Student: The target is a bacterial plasmid maintenance system killer protein.

Target sequence: MEIYNVVLKEKLALSLKKLPKHILAKLTAWISAVGHDGLNEVRKIPGYHDEPLKGERKGQRSIRLSKSYRAIYIINKAGQMEVVEIIEVNKHDY

Starting antibody Fv: VH: QVQLVQSGAEVKKPGASVKVSCKASGYTFTSYGMHWVRQAPGQGLEWMGYIDPESGFAKYHQNFKDRVTMTRDTSISTAYMELSRLRSDDTAVYYCARTLSEDPFINFFEYWGQGTTVTVSS VL: DIVMSQSPSSLSASVGDRVTITCKSSQSEILAELDGGSHAWYQQKPGKSPKLLIYWADERASGVPDRFSGSGSGTDFTLTISSLQPEDFATYYCQQQLYPLTFGQGTKLEIK

Co-folded model of the target and the binder:
């Protein structure tokens, strides 16, 4: 079944305005793309760098919003894509 | 300098197909998304879809999804848009357009082809 | 689909005039409040391809004269030409860049 439903974790939704404007616009574009084409189709876009996470974040996935920002998401119990966190990384930390 | 040069005008009958080419030069072809936008006579701009030239992944507007195919040949830096089962209301100028940025989240169009007029008439 | 409604659909102006064209997005209230400028403006002259003027709501594209400026937030966006030149008579389109991409219906700017 293709996933079109995107939700934001409540804490994240309340803090989104603190993001740089361009990062917020890119997050919005990604959410819109999933709502339009479904998550499996959007994962095929190579530039998004949609990858599973390891270790303490096992079960989570990330996509690349920029060199400095990642969006972290899960597939929740309702079968929706839930964006749980936006993290800032440095170029040298990858 | 960046250039997008499209194939020439086409006259088609209803039910036929048309394939428009867009040859890119002056930049790394595989690094930027290529979009297709059409404009019917006297009308506004209508987005049709795009292709990622590196992977060949394409995404289409739902209105065209079952009639359009977007492809590319990276060896000659050329994108293609093919529209099948043509109708008279497909008469338009068809543009290829390159994104401003390599970033797949950014869909503003800095460079445009010159346009290809496709006329569909009985 | 996000509808982009431009106003006015046409207008007549003289060289030297200040012109404002507006565009209203049907985006949801939540996305509109969070949107950091997912909008662009294009100029198109008869028989020519569109030309990018403004992107990210207020950033001028390369080579675009300073008399063109963009502004806006939420659902309401404007393009301003501070002092019209003869070469500015054209049709102007706004664009939102979320999928599926949509354009406004256009504003034709004619010489008075």

Tutor: All structures and binding changes here are computed, not measured.

Student: Numbering sequentially along the heavy chain (HC), light chain (LC) and target, what does the first round give: HC Phe105 to Gly, LC Leu98 to Phe and LC Tyr99 to His?

Tutor: Predicted affinity decreases. HC Phe105 originally rests against target Lys26, Tyr48 and Ile63 through Leu65, packing that glycine cannot supply. That may be the cost, but the variant has no reliable modelled pose.

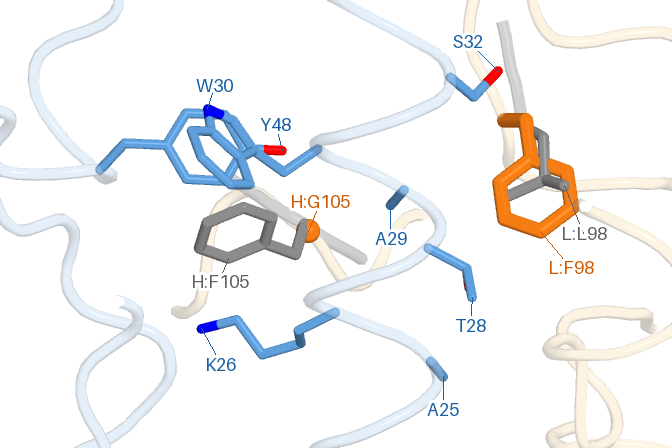
HC Phe105 to Gly and LC Leu98 to Phe near target Tyr48 and Thr28, with old side chains gray, new ones orange and target residues blue. Here and below, any dashes link polar atoms that lie close in one sampled model; the description keeps to bonds found in a majority of the models.

Student: And HC Phe105 to Gly with LC Glu33 to Leu?

Tutor: This comes out behind in the prediction, its placement uncertain. LC Glu33 has no steady contact to lose, so suspicion falls on the missing ring, though neither round isolates it.

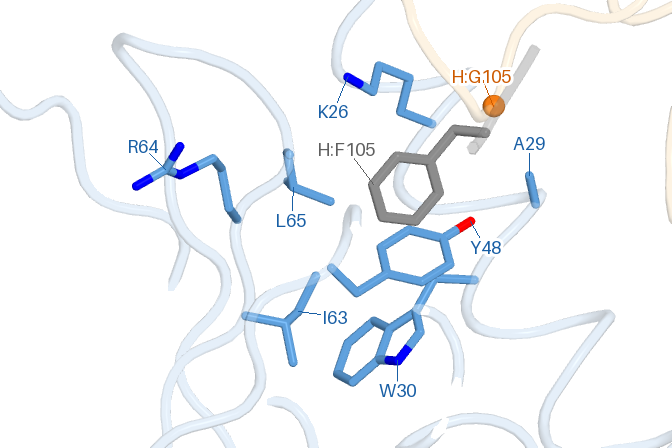
HC Phe105 to Gly near target Lys26, Tyr48 and Leu65.

Student: What about LC Leu34 to Ile, Ala57 to Asp and Gln97 to Phe?

Tutor: Predicted affinity increases, and all three carry forward. LC Ile34 keeps target Leu16, loses Leu24 and gains a backbone hydrogen bond to Thr28. LC Phe97 only grazes the target and LC Asp57 makes no steady contact, but the credit cannot be divided.

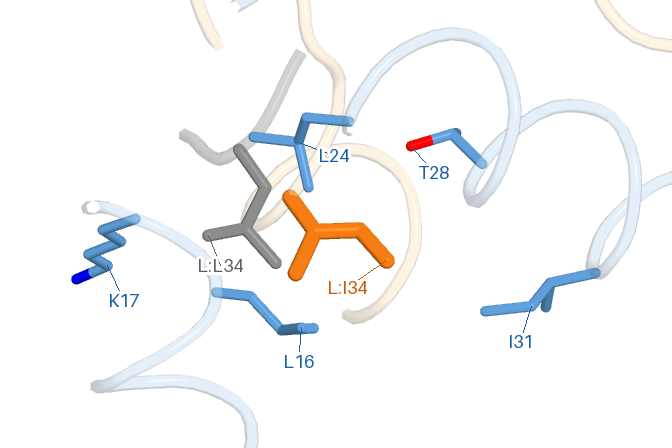
LC Leu34 to Ile near target Leu16, Leu24 and Thr28.

Student: HC Phe57 to Ser with LC Leu98 to Ile?

Tutor: The pair is computed to be unfavorable, with no dependable pose. Beforehand, HC Phe57 covers target Lys44, Ile45 and Pro46, while LC Leu98 meets Thr28, Ala29 and Ser32. Small, polar serine probably covers that loop poorly.

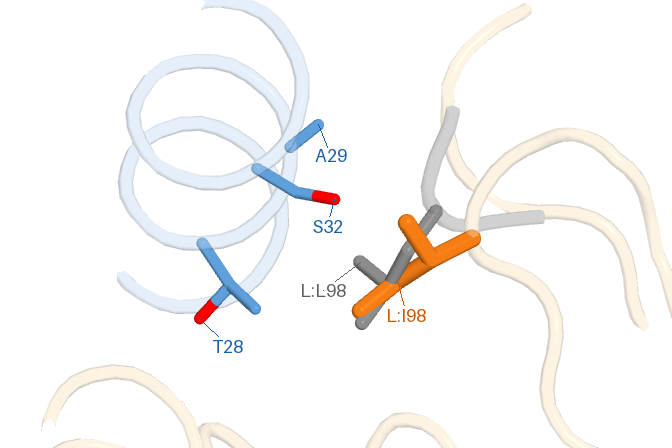
LC Leu98 to Ile near target Thr28, Ala29 and Ser32.

Student: LC Glu33 to Asp alone?

Tutor: It is predicted to be neutral and is not kept. A salt bridge to target Lys17 appears, perhaps offset by LC Leu31 losing target Thr28.

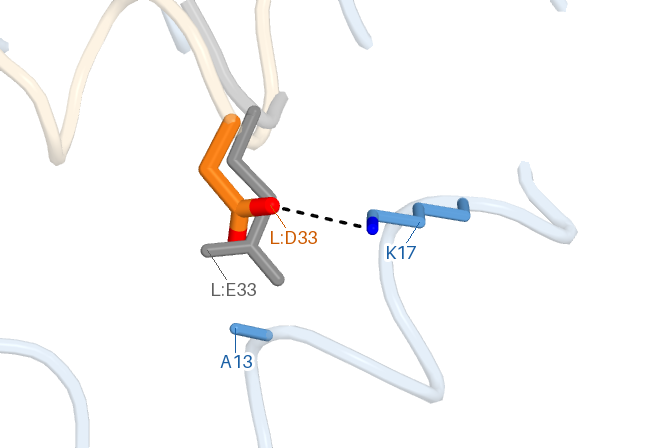
LC Glu33 to Asp near target Ala13 and Lys17.

Student: HC Phe57 to Tyr and Thr99 to Leu?

Tutor: Predicted affinity hardly moves, so neither stays. Tyrosine covers the same target loop, suggesting either ring serves, and HC position 99 makes no steady contact either way.

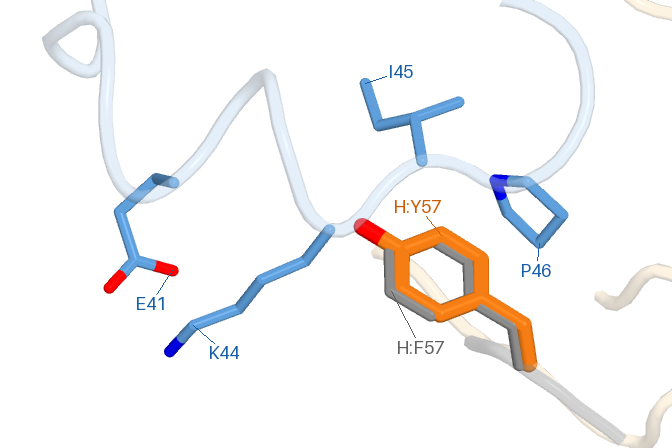
HC Phe57 to Tyr near target Lys44, Ile45 and Pro46.

Student: LC Leu98 to Phe and Tyr99 to Leu?

Tutor: They are predicted to stabilize the complex and join the best design so far. LC Phe98 lies against target Thr28, Ala29 and Ser32, small helix residues that may leave room for a broad ring. LC Leu99 gives up tyrosine's contacts with target Ser32, Ala33 and Asp37, merely brushing His36.

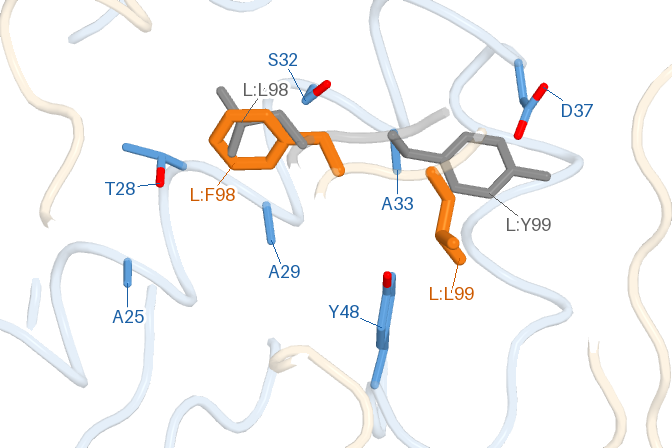
LC Leu98 to Phe and Tyr99 to Leu near target Ala29, Ser32 and Asp37.

Student: HC Pro104 to Thr with LC Phe98 to Gln?

Tutor: That is predicted to be deleterious. Glutamine hydrogen-bonds to target Ser32 but loses Thr28, while threonine reaches Gly47. The new contacts may not repay the loss of ring packing or proline's rigidity.

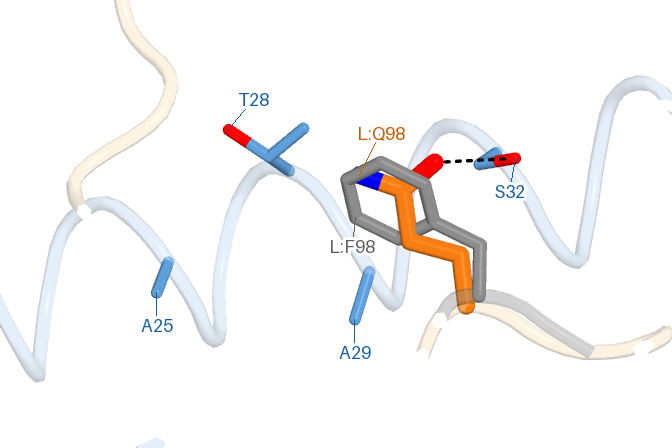
LC Phe98 to Gln near target Thr28 and Ser32.

Student: LC Phe98 to Asn and Leu99 to Tyr?

Tutor: The prediction is about level, and neither is adopted. Asparagine hydrogen-bonds to target Thr28 and the Ala29 backbone, and tyrosine to Ser32 and Asp37. A polar network can apparently substitute for the hydrophobic pair.

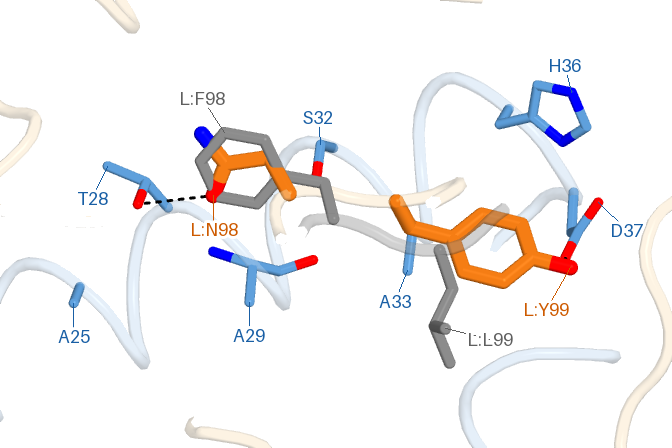
LC Phe98 to Asn and Leu99 to Tyr near target Thr28, Ser32 and Asp37.

Student: LC Leu31 to Gly and Glu33 to Asp?

Tutor: Predicted affinity decreases sharply, and the pose is unresolved. The aspartate alone is neutral in an earlier background, so the likelier cause is removing leucine from target Thr28, Ile31 and Ser32.

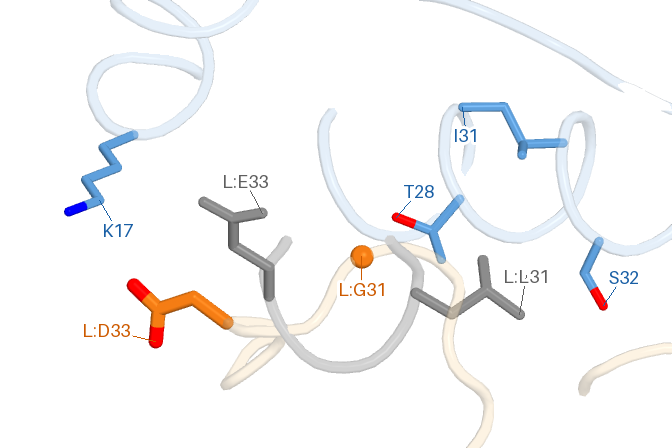
LC Leu31 to Gly and Glu33 to Asp near target Ile31 and Lys17.

Student: HC Phe57 to Leu with LC Leu31 to Glu?

Tutor: This is computed to be strongly unfavorable, with no trustworthy placement. A charge probably suits the patch around target Ile31 poorly, though losing the HC ring from target Pro46 may contribute.

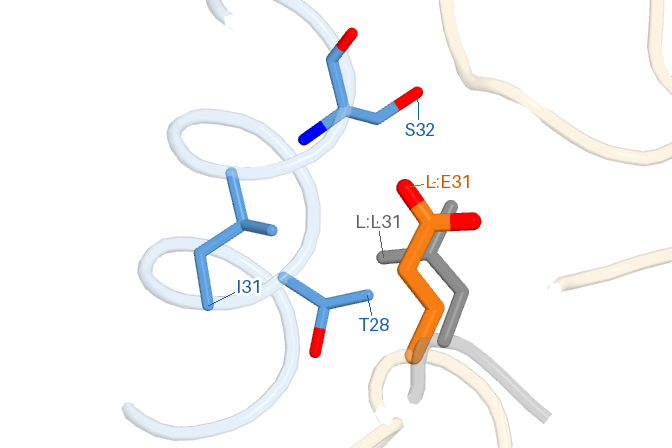
LC Leu31 to Glu near target Thr28, Ile31 and Ser32.

Student: LC Gly36 to Asp and Pro100 to Ser?

Tutor: They come out far behind in the prediction. Beforehand, the glycine skims target Lys21 and the proline leans on His36. Both may shape their loops, but without a credible pose that is conjecture.

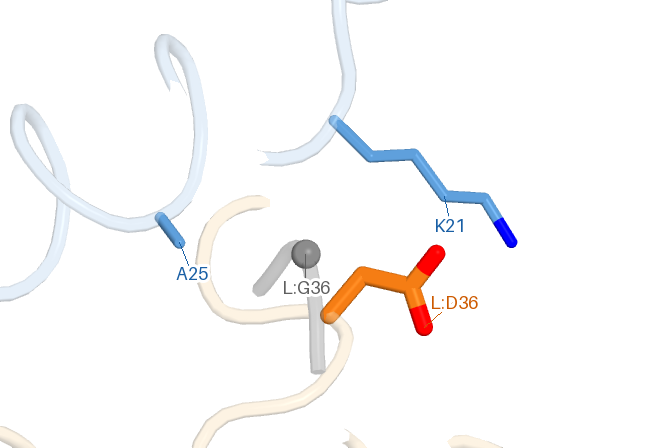
LC Gly36 to Asp, laid onto the earlier design's pose, near target Lys21 and Ala25.

Student: LC Ile30 to Phe and Pro100 to Leu?

Tutor: These are predicted to destabilize the complex. Phenylalanine retains target Leu8 and Ile31, and leucine retains His36, so their contacts do not explain the decline.

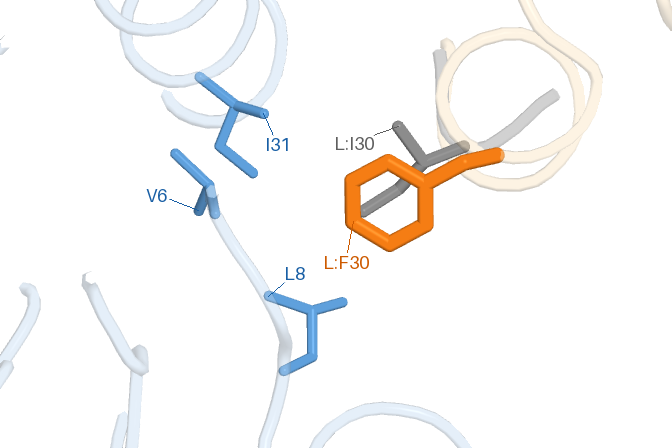
LC Ile30 to Phe near target Leu8 and Ile31.

Student: LC Ile34 back to Leu?

Tutor: The reversal is predicted to be neutral, so isoleucine stays. Leucine touches target Leu16 as well as Thr28, yet either isomer seems adequate.

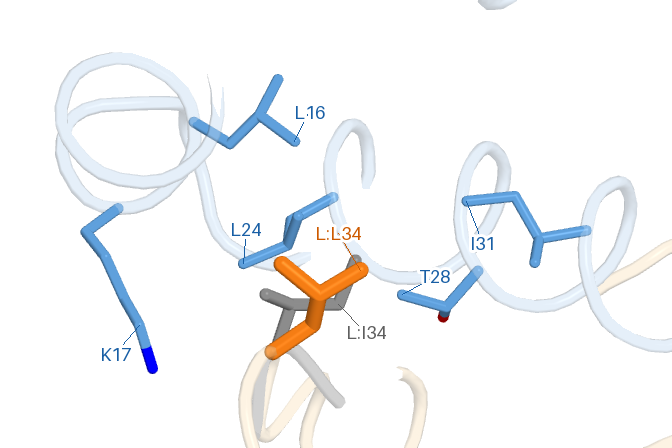
LC Ile34 to Leu near target Leu16 and Thr28.

Student: HC Ile106 to Thr with LC Gly36 to Lys?

Tutor: This round is computed to be favorable, and both mutations are kept. Lysine reaches target Leu24, plausibly through its long hydrocarbon stem, while threonine just grazes Lys26. Target Lys21 also gains a salt bridge with LC Asp58 and a backbone hydrogen bond from LC Trp56.

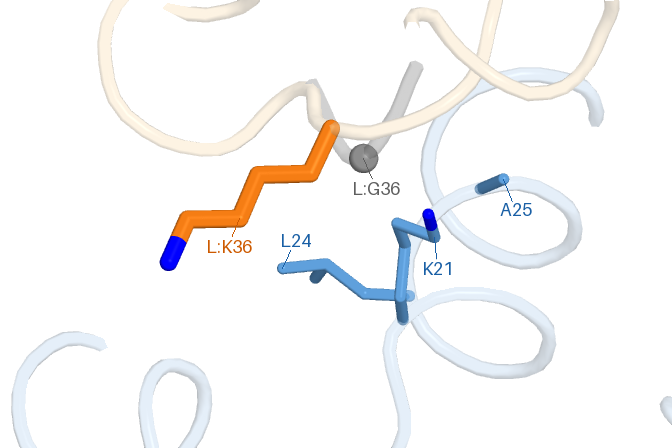
LC Gly36 to Lys near target Lys21, Leu24 and Ala25.

Student: HC Tyr50 to Ile, HC Phe57 to Tyr and LC Asp58 to Glu?

Tutor: Predicted affinity decreases greatly. HC Tyr57 holds target Ile45 but loses Lys44 and Pro46, while LC Glu58 preserves the salt bridge. Since HC Tyr57 is tolerated earlier, HC Tyr50 may matter as a support despite scarcely touching the target.

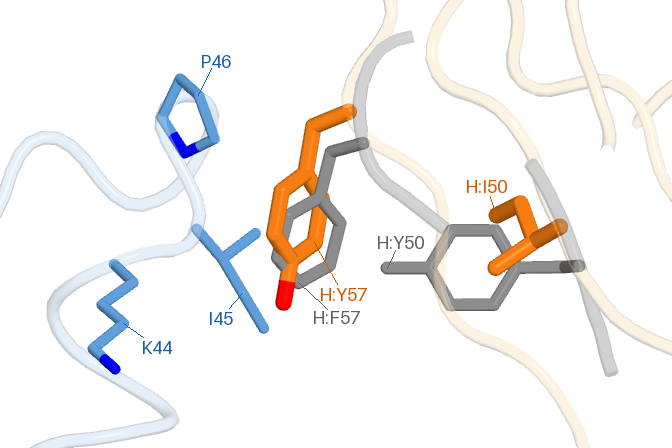
HC Phe57 to Tyr and Tyr50 to Ile near target Lys44, Ile45 and Pro46.

Student: HC Ser101 to Asp?

Tutor: It is predicted to be beneficial and carries forward. Neither residue steadily touches the target, so the effect looks indirect. HC Glu102 gains a salt bridge to target Lys67, and HC Asp103 leaves Lys26 for Ser66 and the Lys67 backbone, suggesting a repositioned loop.

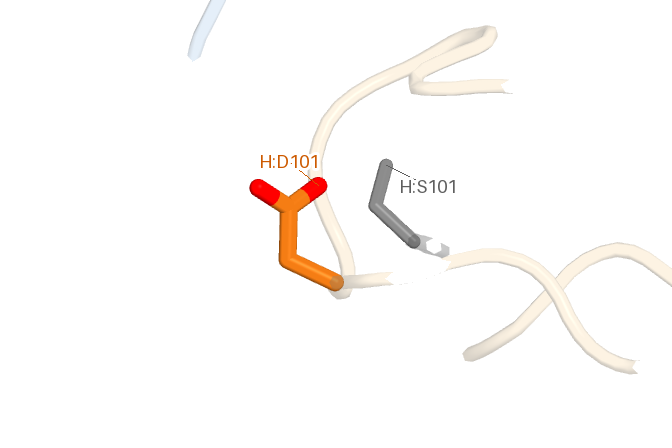
HC Ser101 to Asp, with no target residue close enough to draw.

Student: HC Glu102 to Pro with LC Phe98 to Leu?

Tutor: In the prediction, this comes out behind the best design so far. Leucine keeps the ring's helix partners, whereas proline loses the bridge to target Lys67. Either the lost charge or the smaller packing surface could be responsible.

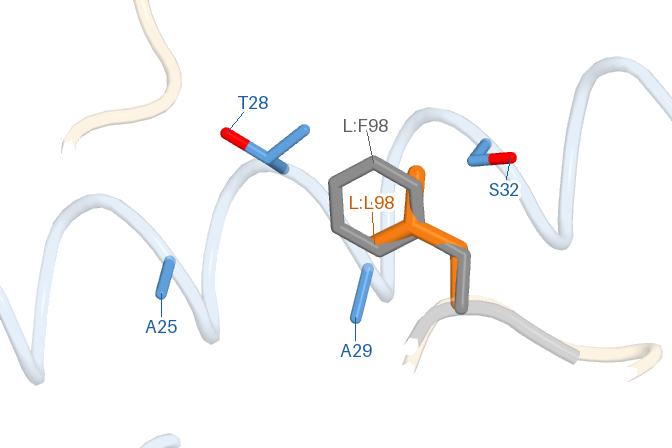
LC Phe98 to Leu near target Thr28, Ala29 and Ser32.

Student: Which design is best overall?

Tutor: The one with HC Asp101 and Thr106, plus LC Ile34, Lys36, Asp57, Phe97, Phe98 and Leu99. Its predicted affinity is far above the start's, with a confidently modelled interface.

Final sequence: VH: QVQLVQSGAEVKKPGASVKVSCKASGYTFTSYGMHWVRQAPGQGLEWMGYIDPESGFAKYHQNFKDRVTMTRDTSISTAYMELSRLRSDDTAVYYCARTLDEDPFTNFFEYWGQGTTVTVSS VL: DIVMSQSPSSLSASVGDRVTITCKSSQSEILAEIDKGSHAWYQQKPGKSPKLLIYWDDERASGVPDRFSGSGSGTDFTLTISSLQPEDFATYYCQQFFLPLTFGQGTKLEIK

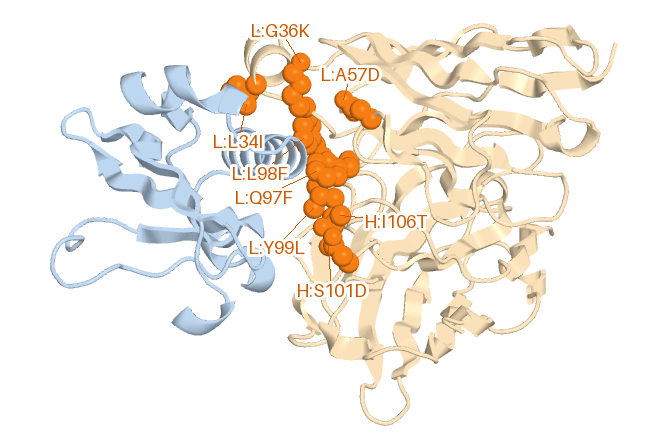
The final complex, target pale blue and binder pale orange, with side chains that differ from the start as orange spheres.

Student: What does this target want from a binder?

Tutor: The predictions favor hydrophobic cover on the target helix from Thr28 to Ser32: leucine at LC 31 and phenylalanine at LC 98, although LC Asn98 with Tyr99 does comparably. Nearby, they favor an aliphatic LC 34 by target Leu16 and a long LC 36 side chain by Leu24. Aromatic rings at HC 57 and 105 suit the target stretch from Ile45 to Tyr48. Acids at LC 58 and HC 102 pair with target Lys21 and Lys67, with HC Asp101 apparently helping indirectly.

Judging from combined mutations, they disfavor glycine or glutamate at LC 31, stripping the rings from HC 50, 57 or 105, and replacing the prolines at HC 104 and LC 100.